A nanobody against a mycobacterial DUF5655 protein

Our target is a DUF5655 domain-containing protein from Mycobacteriaceae. The site spans several strands, their neighbouring loops and a short acidic helical stretch.

Here is the target: MTVVDDWQRTCSEFRIEEIWTGVFASGFGEVGDGRSFSFHTEQHRLVVDIYRPRLAGPVPHDEDVVARGSRHLFEIDVTDERSLAAAVRDVVSGLTR

And here is the starting binder, a 125-residue nanobody: QVQLVESGGGSVQAGGSLRLSCAASGQTSRINNFGWFRQAPGKEREGVAALSARYGATYYADSVKGRFTVSLDNAKNTVYLQMNSLKPEDTALYYCAANLFWPHLSLREERYNYWGQGTQVTVSA

Computed backbone of the complex, before any changes:
């Protein structure tokens, strides 16, 4: 029984739960410290919201945002999942330390 | 990709009720949130109500809480705004909006990708 190591490695780590590529790219995930995040494209920027831990319901609201950041999409290929995910990770990392 | 068409606007006296409809068509299975917005002449457009298509959760501006109700009929891909106890201050062009953005339920217009043309609501004193 070696499944325990996989559980311990994946708990409390950054991950993207859902990701949609394209002109209206969007998605959400977990920071790794109990906070969740979402991202979307808005004009020519990638926007990320970080939400407070322990949300009251299944969907965060405007009042749940504890940090917000963005970056220009100039050199990000939003049709490529890996490019988008890397950009999201960078923005989240900058917002959370 | 997604088209939104509002209907149900009209004129009513203060204290009255109206129900707005917004029929969605196109790639509707990708819609995460619907929103209702309004714009009075000479003012900025403001969020009124939002609904999560996935969870059914709702979110209202303070100015309409208890008077307006947003709902969704998934079978018809139609979102409704029931407006009760209408006031002259509710007079505006009302817009339906949708986004593919998940999971944030918002009243900020920059979070919505698709917009209808609007339907006029006029409330006389």

Numbering runs sequentially along each chain, not by an antibody scheme. Every structure and outcome here is a model's informed guess, computed rather than measured. Each variant edits the best binder so far, which we call the parent.

We begin with Tyr55→Arg in CDR2, and Ser106→Arg and Asn113→Asp in CDR3. The tyrosine rests on target Pro58 and Val59, the serine hydrogen-bonds to Asp62, and the asparagine touches Phe24. Seemingly, this variant's predicted affinity is far lower than the parent's. No reliable pose emerges, so we cannot say which new charge does the harm.

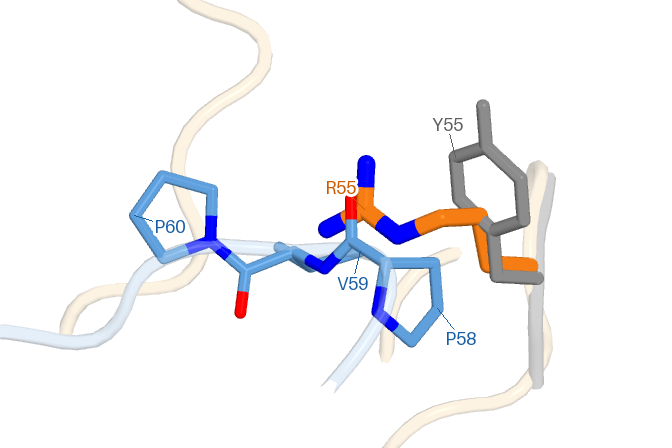
Tyr55→Arg is overlaid on the parent's pose near target Pro58, Val59 and Pro60, with the old side chain gray, the new orange and the target blue. Dashes in these pictures mark polar contacts in a single prediction; the description keeps to bonds found in a majority of the models.

Now take Phe101→Leu, Pro103→Phe and Arg108→Gly in CDR3. The phenylalanine touches target His40, the proline Phe28 and Pro60, and the arginine Asp62, close to the like-charged Arg68. This variant probably binds better, by prediction, and becomes the parent. The leucine keeps His40, the glycine hardly reaches Asp62, and the new phenylalanine adds Ser38. Its ring may fill that patch more fully, although other contacts shift too.

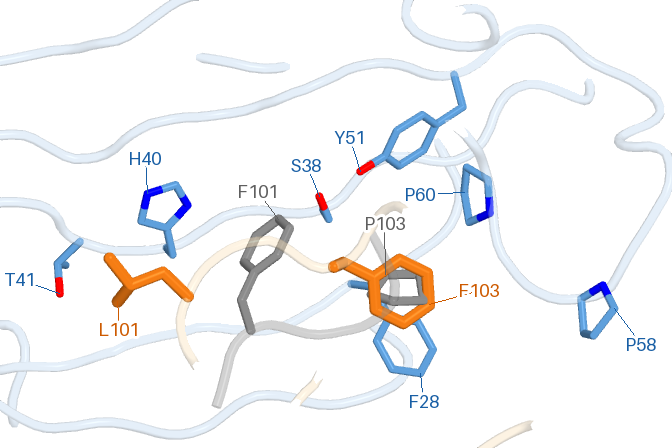
Pro103→Phe and Phe101→Leu appear with target Phe28, Ser38, His40 and Pro60.

Ala57→Ser changes a CDR2 residue lying against target Val59. For this variant, predicted affinity holds steady, and the parent stays. Serine keeps the contact, suggesting that either small side chain fits.

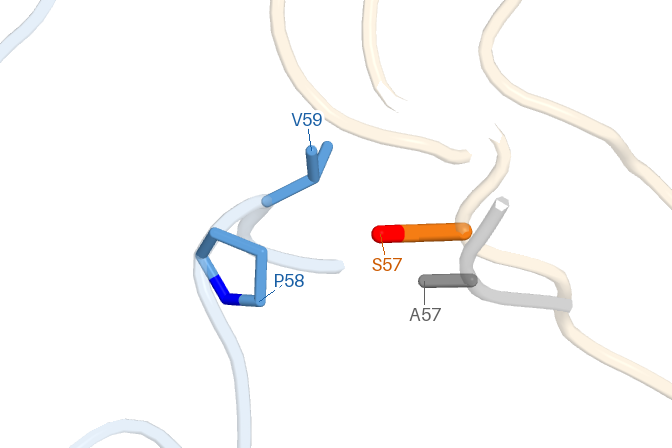
Ala57→Ser is shown beside target Pro58 and Val59.

Consider Arg30→Glu in CDR1, with Leu101→Glu and Leu105→Ser. The first two positions touch target Trp20 and His40. Binder Leu105 lies against target Val59 and His61 and makes backbone hydrogen bonds with Pro60 and Asp62. These edits likely make a far looser binder in the model. No dependable pose remains, perhaps because polar groups replace two nonpolar contacts.

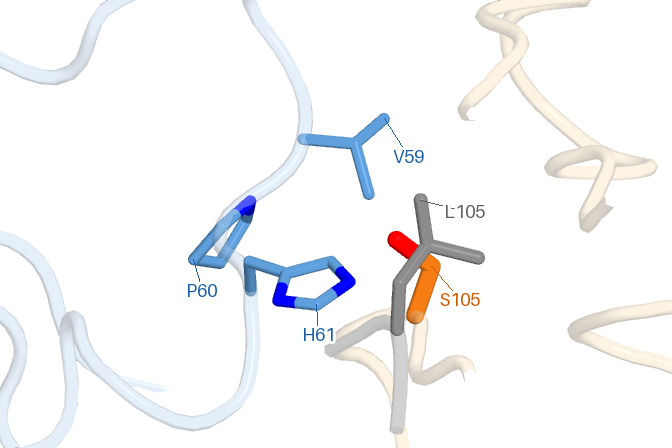
Leu105→Ser appears with target Val59, Pro60 and His61.

Leu105→Glu alone changes that same leucine against target Val59 and His61. Predicted affinity after this edit is greatly reduced, with no convincing pose. Glutamate could make the same backbone bonds, so the likely cost is putting a charge where nonpolar packing was.

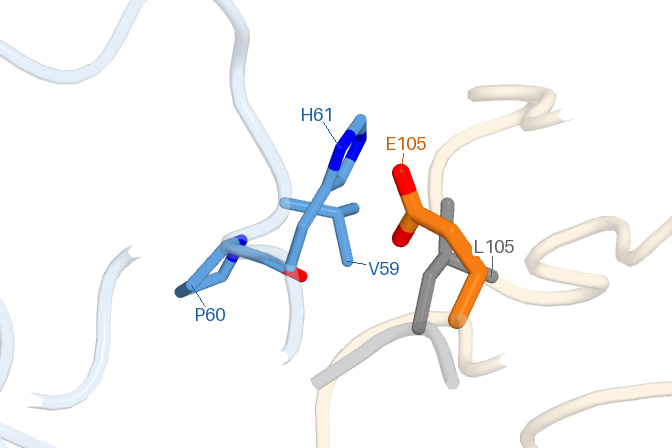
Leu105→Glu is overlaid on the parent's pose beside target Val59, Pro60 and His61.

Next come Ser52→Leu, Tyr55→Ile and Phe103→Tyr. In CDR2, the serine grazes target Val59 and the tyrosine leans on it, while the phenylalanine meets Phe28, Ser38 and Pro60. Computed affinity appears far lower than the parent's, and the binder finds no clear placement. Crowding near Val59 or a buried hydroxyl could be responsible.

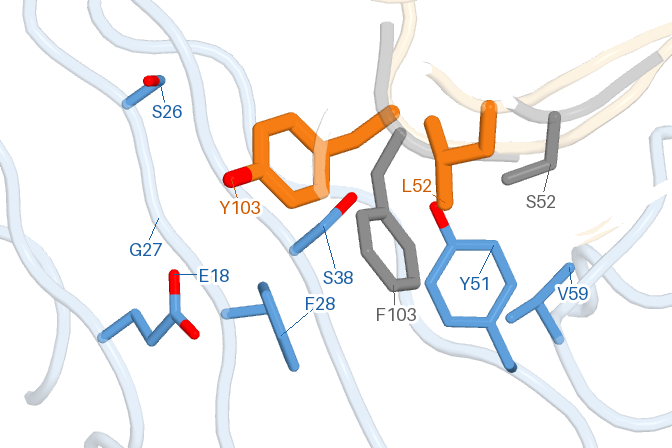
Phe103→Tyr and Ser52→Leu appear with target Phe28, Ser38, Tyr51 and Val59.

Tyr55→Val, Ala57→Ile and Leu105→Trp all change residues touching target Val59. The model says this variant probably binds far worse. Its pose is uncertain, but since all three replacements are hydrophobic, shape seems to matter here as well as greasiness.

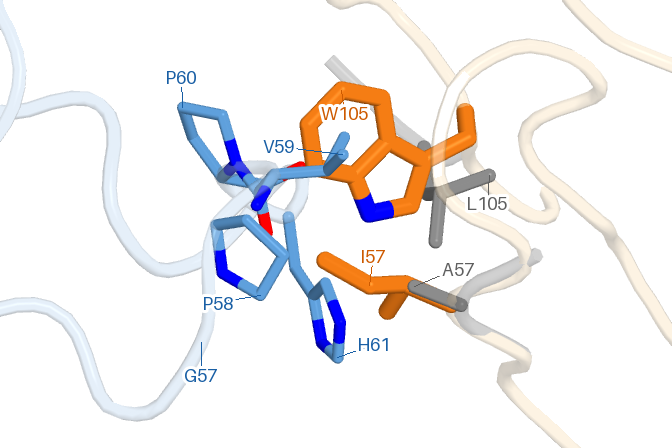
Leu105→Trp and Ala57→Ile are overlaid on the parent's pose around target Val59, Pro60 and His61.

We turn to Tyr59→Lys and Phe103→Glu. This CDR2 tyrosine touches target His61 and hydrogen-bonds to Glu63, and the phenylalanine covers Phe28, Ser38 and Pro60. For this variant, predicted affinity declines sharply, leaving no trustworthy pose. A carboxylate plausibly suits that largely nonpolar patch poorly, though losing the tyrosine may also count.

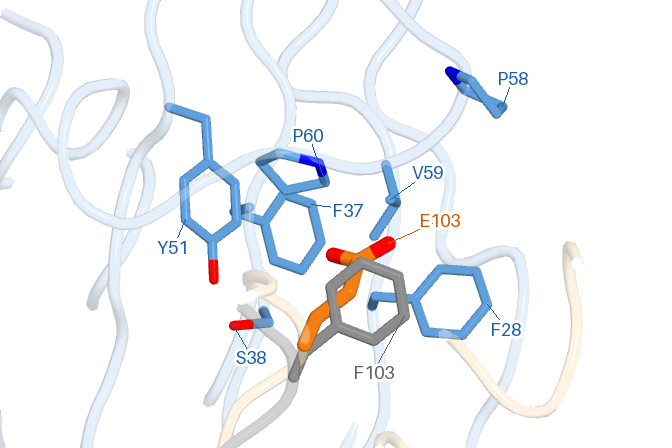
Phe103→Glu is shown among target Phe28, Ser38, Tyr51 and Pro60.

Leu101→Lys and Gly108→Arg replace the leucine on target His40 and the glycine skimming Asp62. They likely make a tighter binder, as modelled, and both carry forward. The lysine keeps His40 and adds a salt bridge to Glu42, while the arginine only brushes Asp62. Reaching Glu42 may be what helps, though the edits are not separated.

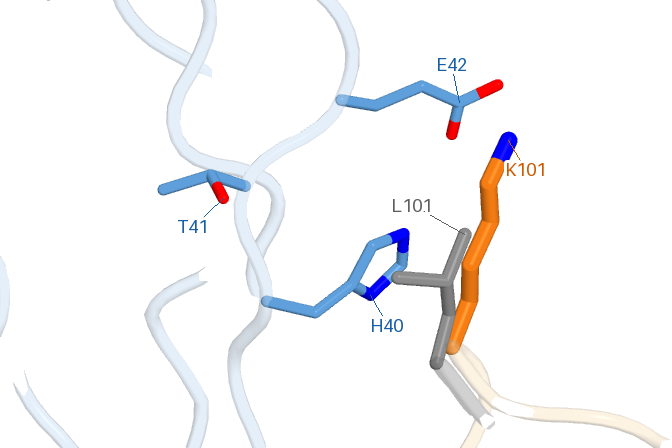
Leu101→Lys appears with target His40, Thr41 and Glu42.

Now we have Phe34→Ile, Ala57→Ser and Trp102→Tyr. The CDR1 phenylalanine has no lasting target contact, the alanine touches target Val59, and the CDR3 tryptophan meets His40, Val47 and Arg68. Predicted affinity after these edits is improved, giving a new parent. The isoleucine stays off the target, the serine keeps Val59, the tyrosine keeps only His40, and binder His104 gains target Asp49. The smaller ring may let CDR3 settle, but an indirect effect of the isoleucine is also possible.

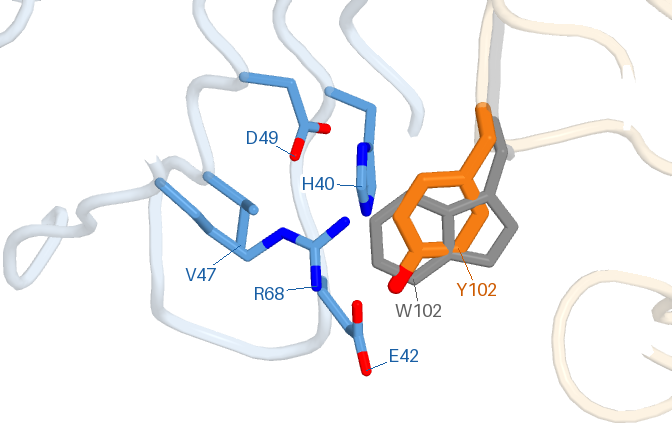
Trp102→Tyr appears with target His40, Val47, Asp49 and Arg68.

Take Tyr55→Phe, Lys101→Phe and Phe103→Pro. The old residues touch, respectively, target Val59, the His40 and Glu42 pair, and the Phe28 patch. Seemingly, modelled affinity is far lower than the parent's. The pose shifts. Binder Phe55 adds target Pro58, but binder Phe101 merely grazes target Ser26 and Gly27, and the proline holds only Phe28. The lost CDR3 contacts are the likely cost.

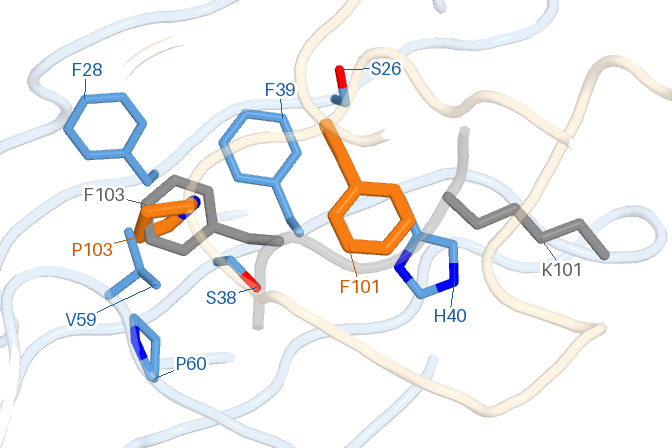
Phe103→Pro and Lys101→Phe appear with target Ser26, Phe28, His40 and Pro60.

Arg30→Gly, Tyr55→Leu and Ser106→Arg change residues that touch target Phe24, touch Val59 and hydrogen-bond to Asp62, in that order. This variant is expected to bind far worse, and no credible pose forms. Arginine may be too long for the serine's place despite its favorable charge, but any of the edits could contribute.

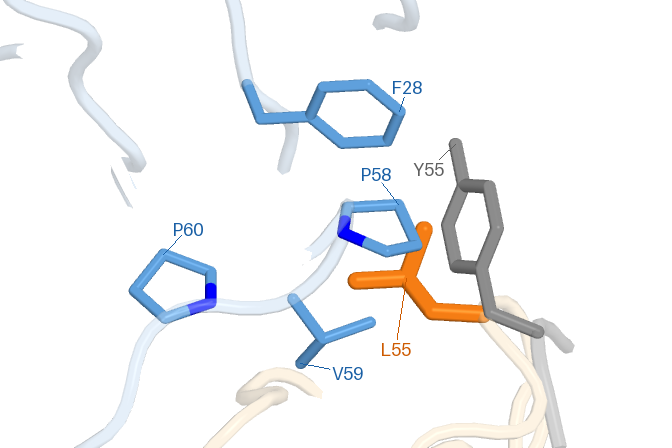
Tyr55→Leu is overlaid on the parent's pose near target Phe28, Pro58 and Val59.

Then come Tyr55→Phe, Thr58→Val and Arg111→Tyr. The tyrosine sits on target Val59, the CDR2 threonine brushes His61, and the CDR3 arginine forms a salt bridge with Asp62 near Arg68. For this variant, predicted affinity declines. The phenylalanine adds Pro58, the valine makes no stable contact, and the new tyrosine hydrogen-bonds to Asp62. Binder His104 loses its own bond to that aspartate, so a weaker hold there may explain the result.

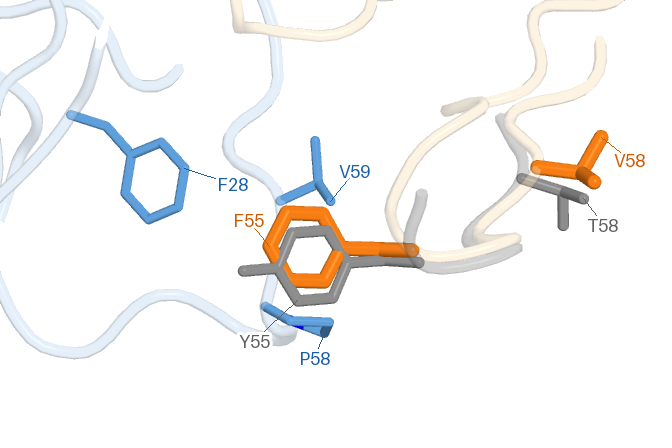
Tyr55→Phe and Thr58→Val appear with target Phe28, Pro58 and Val59.

Consider Tyr55→Phe, Tyr102→Trp and Phe103→Ile, at residues touching target Val59, His40 and the Phe28 patch. These likely make a much looser binder in the prediction. The phenylalanine adds Pro58 and the tryptophan Phe39, while the isoleucine trades Ser38 and Pro60 for Val59. Binder Lys101 loses target His40 and its salt bridge to Glu42, suggesting that CDR3 sits less well.

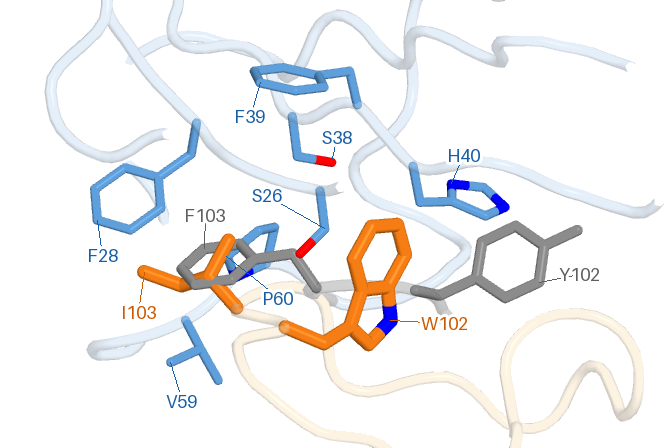
Phe103→Ile and Tyr102→Trp appear with target Phe28, Phe39, His40 and Val59.

Asn33→Ser changes a CDR1 residue with no persistent target contact. Predicted affinity after this edit is improved, and the variant becomes the parent. The serine makes no regular contact either, so the interface does not explain the gain.

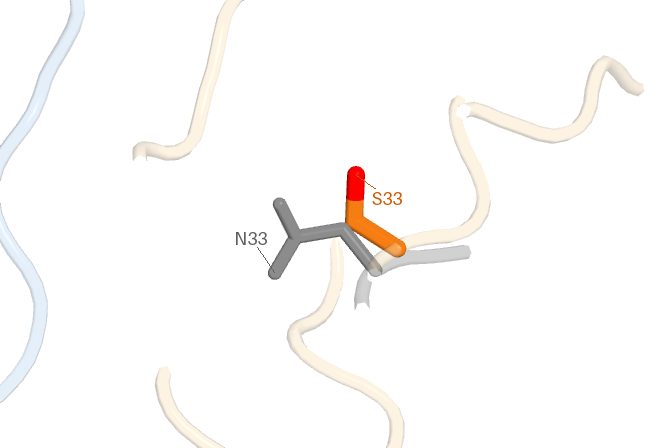
Asn33→Ser is shown with no target residue near enough to draw.

Now take Arg54→Tyr, Tyr102→Asn and His104→Gln. The CDR2 arginine pairs with target Glu18 and rests on Trp20, and the tyrosine touches His40. The histidine hydrogen-bonds to Tyr51 and Asp62 amid Asp49, Pro60, His61 and Val65. Computed affinity seems far lower than the parent's, with no settled pose. Glutamine may not reproduce the histidine ring's fit, though the other losses could matter as much.

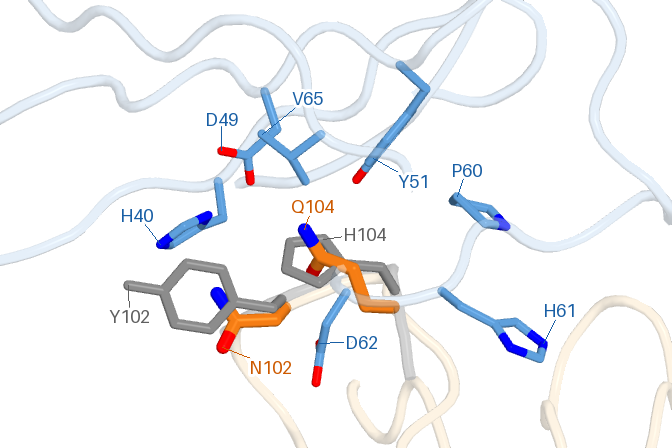
His104→Gln and Tyr102→Asn appear with target His40, Asp49, Tyr51 and Asp62.

Lys101→Tyr replaces the lysine that touches target His40 and forms a salt bridge with Glu42. This variant is predicted to bind about equally, so the parent stays. Tyrosine touches both residues without a salt bridge, suggesting that reach matters more than charge.

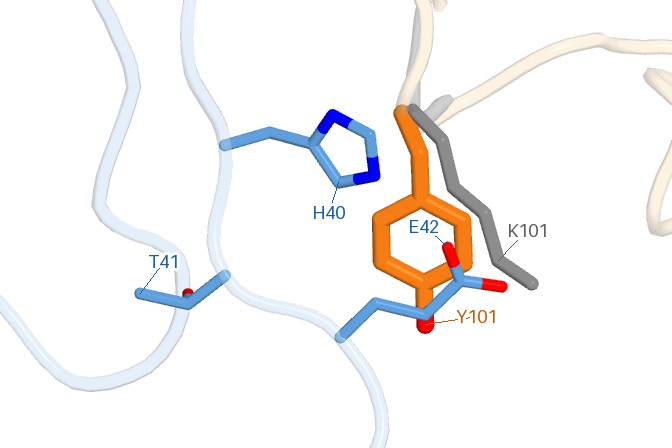
Lys101→Tyr appears with target His40, Thr41 and Glu42.

The best design therefore carries Asn33→Ser, Phe34→Ile, Ala57→Ser, Phe101→Lys, Trp102→Tyr and Pro103→Phe, with its Arg108 restored. It is predicted to bind far better than the start, with a confidently modelled interface.

Here is its sequence: QVQLVESGGGSVQAGGSLRLSCAASGQTSRINSIGWFRQAPGKEREGVAALSARYGSTYYADSVKGRFTVSLDNAKNTVYLQMNSLKPEDTALYYCAANLKYFHLSLREERYNYWGQGTQVTVSA

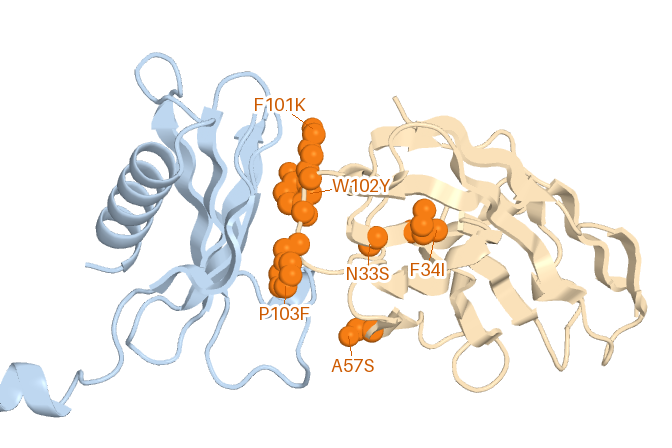
The whole complex shows the target pale blue, the binder pale orange and the side chains changed from the start as orange spheres.

So what does this target want? The predictions favor an interface carried by CDR3. They favor phenylalanine at binder position 103 against target Phe28 and Pro60, histidine at position 104 bonding to target Tyr51 and Asp62, and leucine at position 105 against target Val59 and His61. Binder Ser106, Arg108 and Arg111 surround that same aspartate with a hydrogen bond and salt bridges. Position 101 takes lysine or tyrosine, either reaching target His40 and Glu42, alongside tyrosine at 102.

Elsewhere in the binder, the predictions favor keeping Arg54, Tyr55 and Tyr59, with a small residue at 57 and serine at 33. The clearest thing to avoid is glutamate at 105. Replacing Phe103, His104 or Tyr55, or putting arginine at 106, also looks unfavorable, although those edits only ever come in combination with others.